Interviewer: The target is an Arcadin 1 domain-containing protein: MTDDRLVRPLSLTLKGPGKAEETSLLKPKKERIVDLTLPCIEITIQIERRIQRTVIRGGEGDDLLDEGSESAVYNVTSSASVSEYQSMMELFRGGQPHILDPFDGRDVKVAFKSIEYSASNGALKMVLIEDVD

The starting minibinder has 78 residues: SELERQYRAILADRANTIARDEAFYLMWLRRARGEENRREVFRWYIELVRSAARRYGQLLEDLEEEARRQGVLPPRPQ

Computed backbone of the complex, before any changes:
Amino acid sequence: MTDDRLVRPLSLTLKGPGKAEETSLLKPKKERIVDLTLPCIEITIQIERRIQRTVIRGGEGDDLLDEGSESAVYNVTSSASVSEYQSMMELFRGGQPHILDPFDGRDVKVAFKSIEYSASNGALKMVLIEDVD
Amino acid sequence: SELERQYRAILADRANTIARDEAFYLMWLRRARGEENRREVFRWYIELVRSAARRYGQLLEDLEEEARRQGVLPPRPQ
């Protein structure tokens, strides 16, 4: 069976105030707003609700307590140029990174949980966690 | 000079970005089924090209401004 759904290429927009590092290969302006759109190989998102289960005495199934939604987790696989990696590092140092969610377009404040970058081939993997304040 | 090294670094980074964007275009084109999806991949690729052009244009403009500040280039005519 062929999947006839419209397939859209994946991009991730990252934005926020940036803080430059003096050892950067390319010297960007000291204080600026980062606005970077990165093409991606794959983006996955995990959203979970915090649910407690309690066994019902003498019954089947559980009584459920919904304690709310956990932060979304974005796993990103991509490739980045050196200047794109530097922009991401500026955003990380700026301390207030945001993304545009590639699936629904909303502005999401995030924390960089991890960034892995290979200078030899530009391979990039990131884990971002929604920061709900 | 340091300005010349920065200029060459920007040009090398730009060349790498152009190659990377072409690779992403081909990758997503192989995934696309049908003409509508291929048109969408092309439009997306053109936006990548435009975005890169803006980014490297800004980097080169910043370098040119610094060169003028150091007196390596004359002031921009008005």

Where do they meet?

Designer: Two binder helices lie across the target's strands, loops and a helix. Binder Phe24, Trp28 and Trp44 cover a patch around target Pro9 and Pro39, while binder Asp13, Arg20 and Arg55 bond with the target's polar stretch from Ser79 to Glu84. Every structure and outcome here is predicted, and none is measured.

Interviewer: What happens with F24I and W44A?

Designer: The pair is predicted to weaken binding greatly, so the start remains the current lead. Both original rings rest against target Pro39, and binder Trp44 hydrogen-bonds to target Ser11. The variant has no reliable placement. Smaller side chains probably leave the patch poorly covered, though neither swap can be blamed alone.

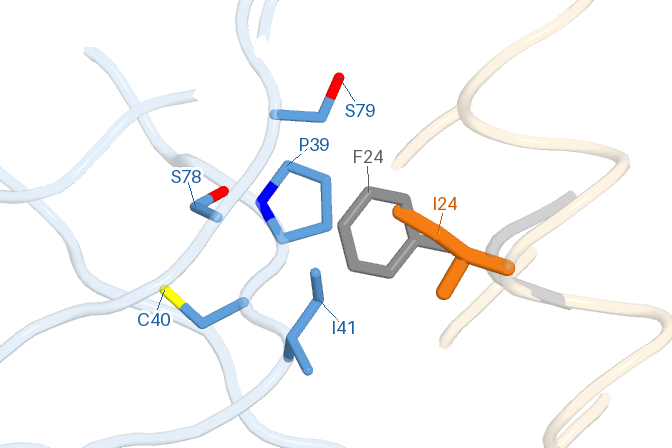
F24I overlaid on the earlier pose, with the old side chain gray, the new one orange, and target residues, including Pro39 and Ile41, blue. These views use one predicted model apiece and draw its polar contacts as dashes; the text follows the consensus of the predictions, so the two can differ.

Interviewer: And A9I, in the first helix?

Designer: It outperforms the start in silico and becomes the current lead. Alanine only grazes target Leu25, whereas isoleucine packs against target Leu26, plausibly adding hydrophobic contact. Binder Tyr56 also gains a hydrogen bond to target Ser81.

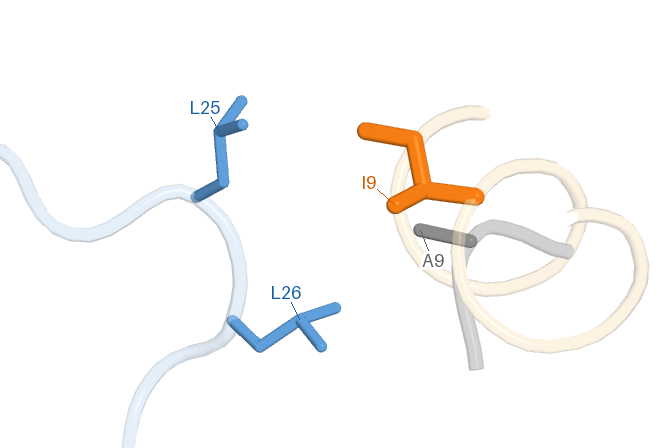
A9I beside target Leu25 and Leu26.

Interviewer: What about adding N16W and E47P?

Designer: They are expected to enhance affinity, and both carry forward. Neither original residue holds a steady contact. Tryptophan now lies against target Ala80, Ser81 and Gly122, small residues that may leave room for a broad ring. The proline, in the second helix, just brushes target Ser11 and Thr37. The two contributions cannot be separated here.

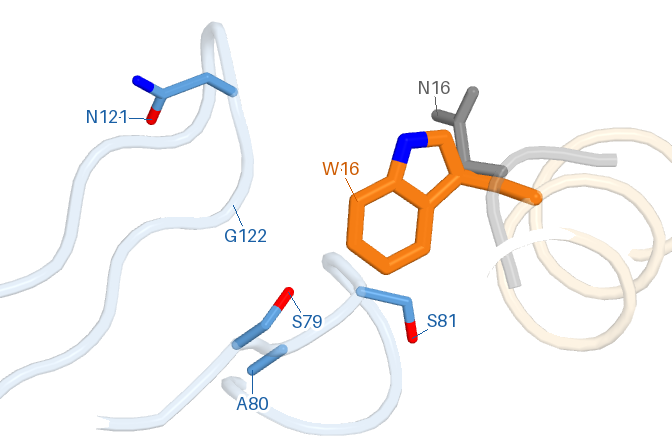
N16W near target Ala80, Ser81 and Gly122.

Interviewer: How do G34S and R55L fare?

Designer: The calculation strongly disfavors them. Binder Gly34 sits in a loop with no regular target partner, while Arg55 hydrogen-bonds to target Ser83 and forms a salt bridge with target Glu84. No dependable complex emerges. The loop may need glycine's flexibility, but this pair cannot establish the cause.

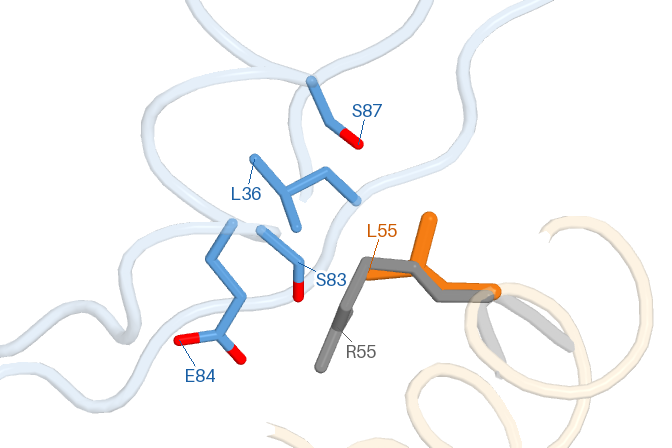
R55L overlaid on the earlier pose, near target Ser83 and Glu84.

Interviewer: What does Q6A do?

Designer: It is predicted to be tolerated, without displacing the current lead. Glutamine touches target Leu26 and alanine does not, so that contact appears dispensable.

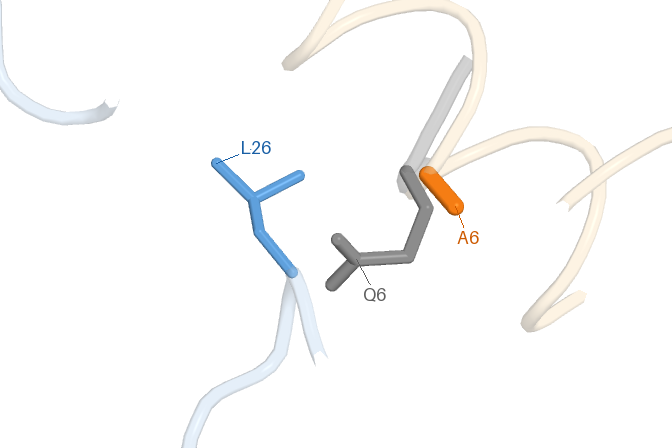
Q6A beside target Leu26.

Interviewer: And F24M with N37Q?

Designer: This design underperforms in silico. Methionine keeps target Pro39 and Cys40 but trades Leu10 for Ile41, and binder position 37 shifts from target Leu6 to Val7. Binder Asp62 also loses its salt bridge to target Arg32. Either swap could be responsible.

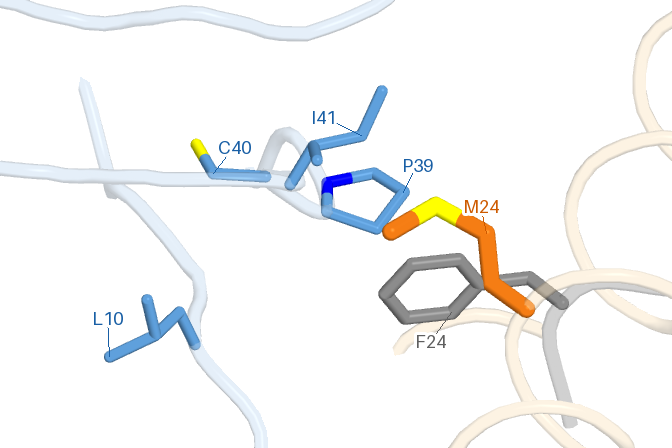
F24M among target Leu10, Pro39, Cys40 and Ile41.

Interviewer: Suppose F24M comes with W28Y instead?

Designer: Predicted binding is about unchanged, and the current lead stays. Methionine touches only target Pro39, while tyrosine meets target Pro9 instead of Arg8 and Leu10. Binder Glu40 gains a salt bridge to target Arg8, which may offset the reduced packing. Methionine is apparently acceptable in some settings.

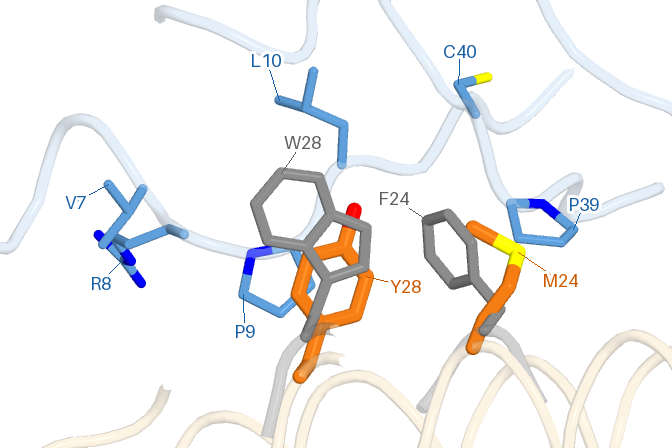
W28Y and F24M near target Arg8, Pro9, Leu10 and Pro39.

Interviewer: What of W16L and R69I?

Designer: They are expected to reduce affinity sharply. Leucine loses the ring's hold on target Ala80, Ser81 and Gly122, while binder position 69 has no lasting contact either way. That points toward the missing ring, although the swap is not isolated.

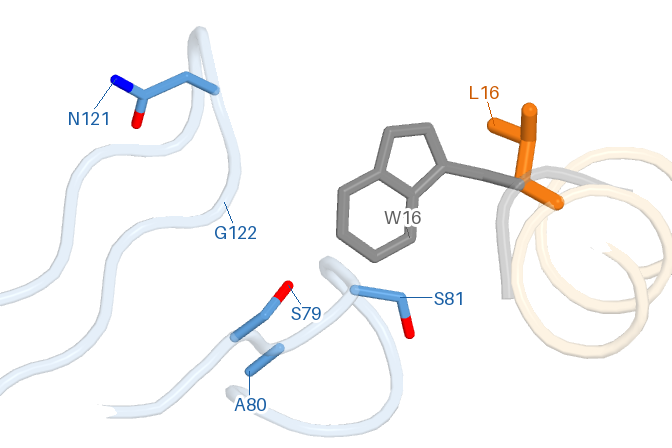
W16L near target Ala80, Ser81 and Gly122.

Interviewer: How about R20K with L63A?

Designer: That combination is predicted to be very damaging, leaving no trustworthy pose. Binder Arg20 lies on target Pro39, bonds to the backbone of target Ser79 and pairs with target Glu84. Binder Leu63 covers target Leu26. Lysine keeps the charge but lacks arginine's broad hydrogen-bonding group, and alanine has little reach, so both may matter.

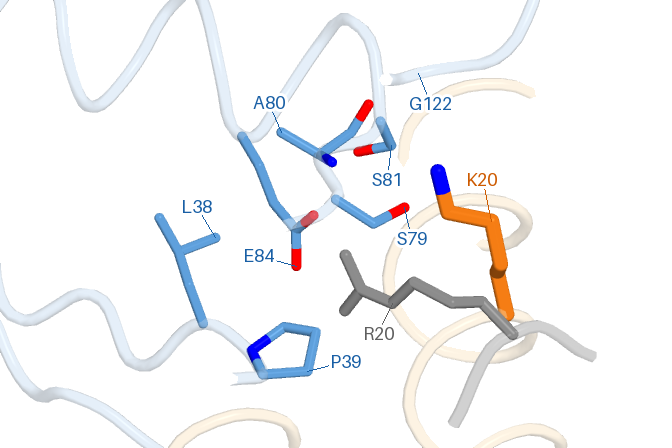
R20K overlaid on the earlier pose, near target Pro39, Ser79 and Glu84.

Interviewer: And D62V with E66D, along the second helix?

Designer: The calculation is indifferent, so neither is kept. Valine gives up the salt bridge to target Arg32, and the shorter aspartate loses a faint touch on target Leu25. These contacts seem to contribute little.

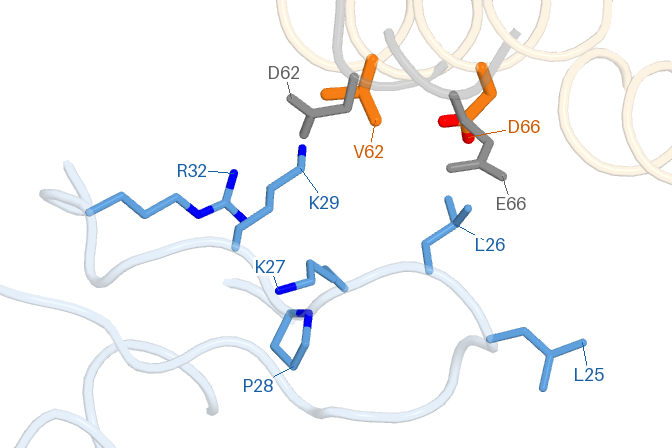
D62V and E66D near target Leu25 and Arg32.

Interviewer: What comes of E40L and Q58E?

Designer: They roughly match the current lead in silico and are not retained. Leucine only skims target Leu6, where glutamate packs, and binder position 58 loses its slight contact with target Arg32. Binder Arg54 newly meets target Asp35, perhaps compensating.

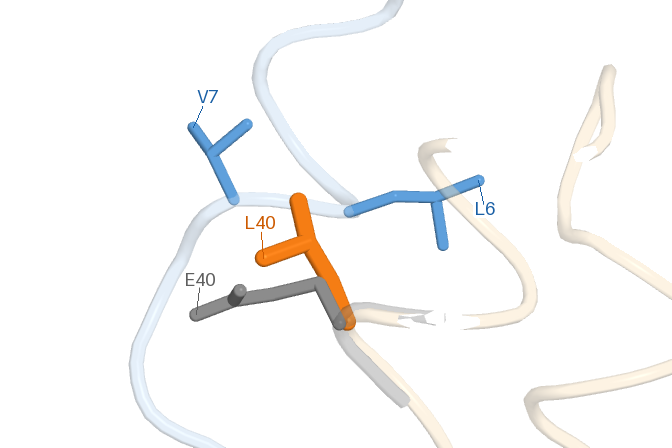
E40L beside target Leu6 and Val7.

Interviewer: What if I9A restores the alanine?

Designer: Expected affinity hardly moves, and isoleucine stays. In the current lead, binder Ile9 no longer holds target Leu26, and alanine has no stable contact either. The earlier advantage seems to depend on the surrounding design.

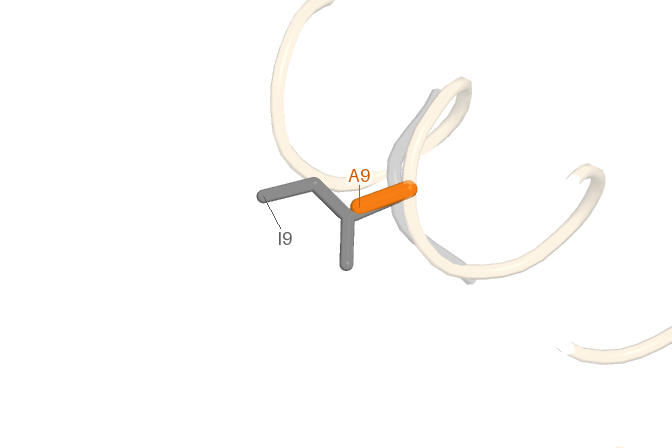
I9A, with no target residue close enough to draw.

Interviewer: How does F24W do alone?

Designer: It is predicted to weaken binding. Tryptophan still covers target Leu10 and Pro39, and replaces packing on target Cys40 with a hydrogen bond to its backbone. Those contacts do not explain the decline, though the larger ring may fit awkwardly.

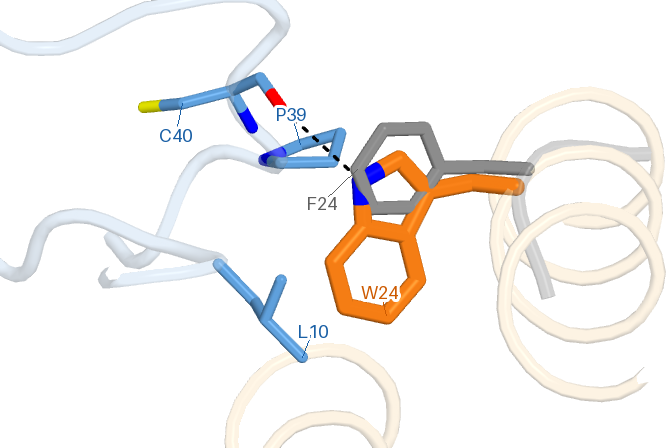
F24W among target Leu10, Pro39 and Cys40.

Interviewer: And N37W with W44F?

Designer: The design underperforms badly in silico and cannot be placed with confidence. In the current lead, binder Asn37 touches target Leu6, and binder Trp44 spans target Pro9, Leu10, Ser11 and Pro102. Extra bulk at the first site or reduced coverage at the second could be responsible.

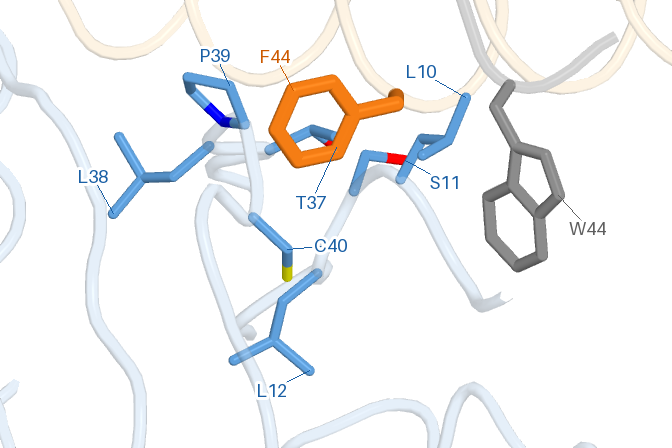
W44F overlaid on the earlier pose, near target Leu10, Ser11 and Pro39.

Interviewer: What about E40Q and D62S?

Designer: Together they are predicted to be tolerated, and the current lead stands. Glutamine lets go of target Leu6, and serine exchanges the bridge to target Arg32 for glancing contacts with target Lys27 and Lys29. Neither negative charge looks essential.

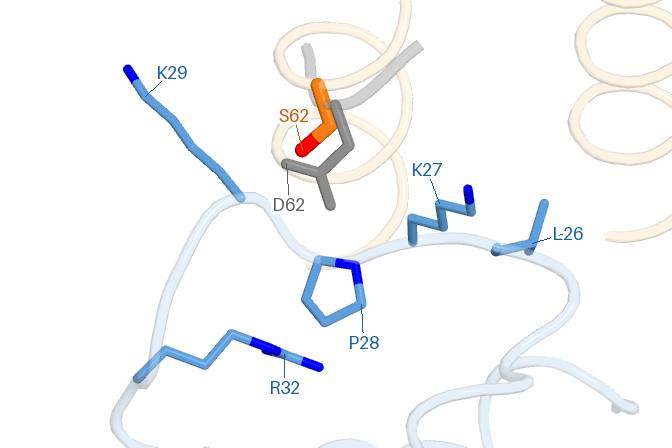
D62S near target Lys27, Lys29 and Arg32.

Interviewer: How do W16Y and Q58E compare?

Designer: They come out about level in the calculation and are not carried forward. Tyrosine keeps contact with target Ser81, gives up target Ala80 and Gly122, and hydrogen-bonds to target Ser79. Glutamate now forms a salt bridge with target Arg32. Another aromatic ring apparently serves here, at least in this pairing.

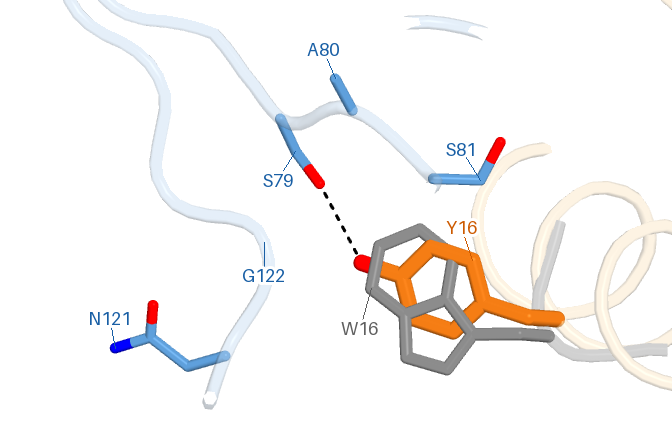
W16Y beside target Ser79 and Ser81.

Interviewer: And R30G with R55L?

Designer: The pair is predicted to strengthen binding and becomes the current lead. Binder position 30 makes no steady contact before or after. Leucine drops arginine's polar bonds to target Ser83 and Glu84 but still packs against Glu84. Binder Thr17 gains packing there too, and binder Trp16 reaches target Ser79, while binder Asp13 loses some hydrogen bonds. The helices may settle more snugly, but neither swap earns sole credit. Since R55L is acceptable here, suspicion for the earlier decline falls on G34S or that combination.

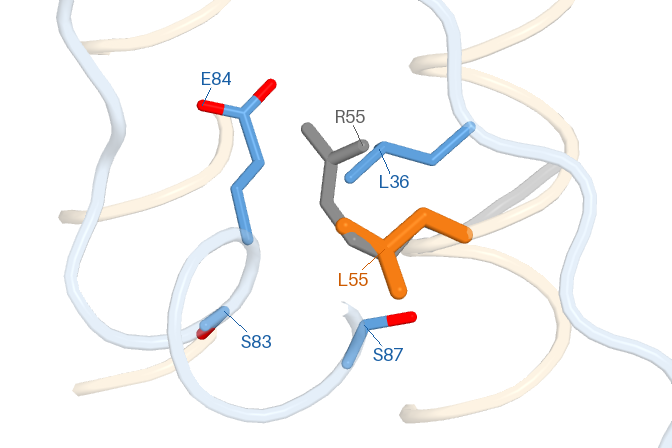
R55L near target Leu36, Ser83 and Glu84.

Interviewer: Which design ranks highest overall?

Designer: That one, which far outperforms the start in silico and has a confidently modelled interface. It carries A9I, N16W, R30G, E47P and R55L: SELERQYRIILADRAWTIARDEAFYLMWLGRARGEENRREVFRWYIPLVRSAARLYGQLLEDLEEEARRQGVLPPRPQ

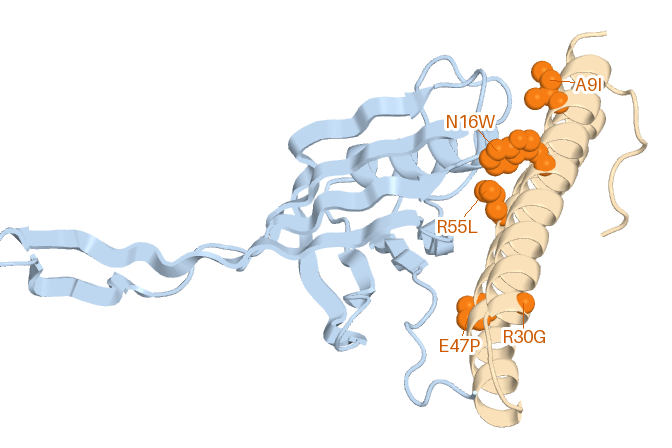
The whole complex, with the target pale blue, the binder pale orange and side chains that differ from the start as orange spheres.

Interviewer: So what does this target want from a binder?

Designer: The predictions favor aromatic cover on two patches. Around target Pro9 and Pro39, that means binder Phe24 and Trp44, supported by Trp28 and Leu48. Over target Ala80, Ser81 and Gly122, it means tryptophan, or perhaps tyrosine, at binder position 16. Binder Arg20 bridges to target Glu84, and binder Asp13 and Tyr56 hydrogen-bond to the target's serines, although those two are never varied. Binder position 55 can be leucine, and the acids at 40 and 62 appear optional.

The calculation disfavors enlarging binder Phe24 to tryptophan. It also argues against shrinking binder Trp44, placing leucine at 16, or replacing Arg20, Gly34 or Leu63, though each of those warnings rests on paired swaps.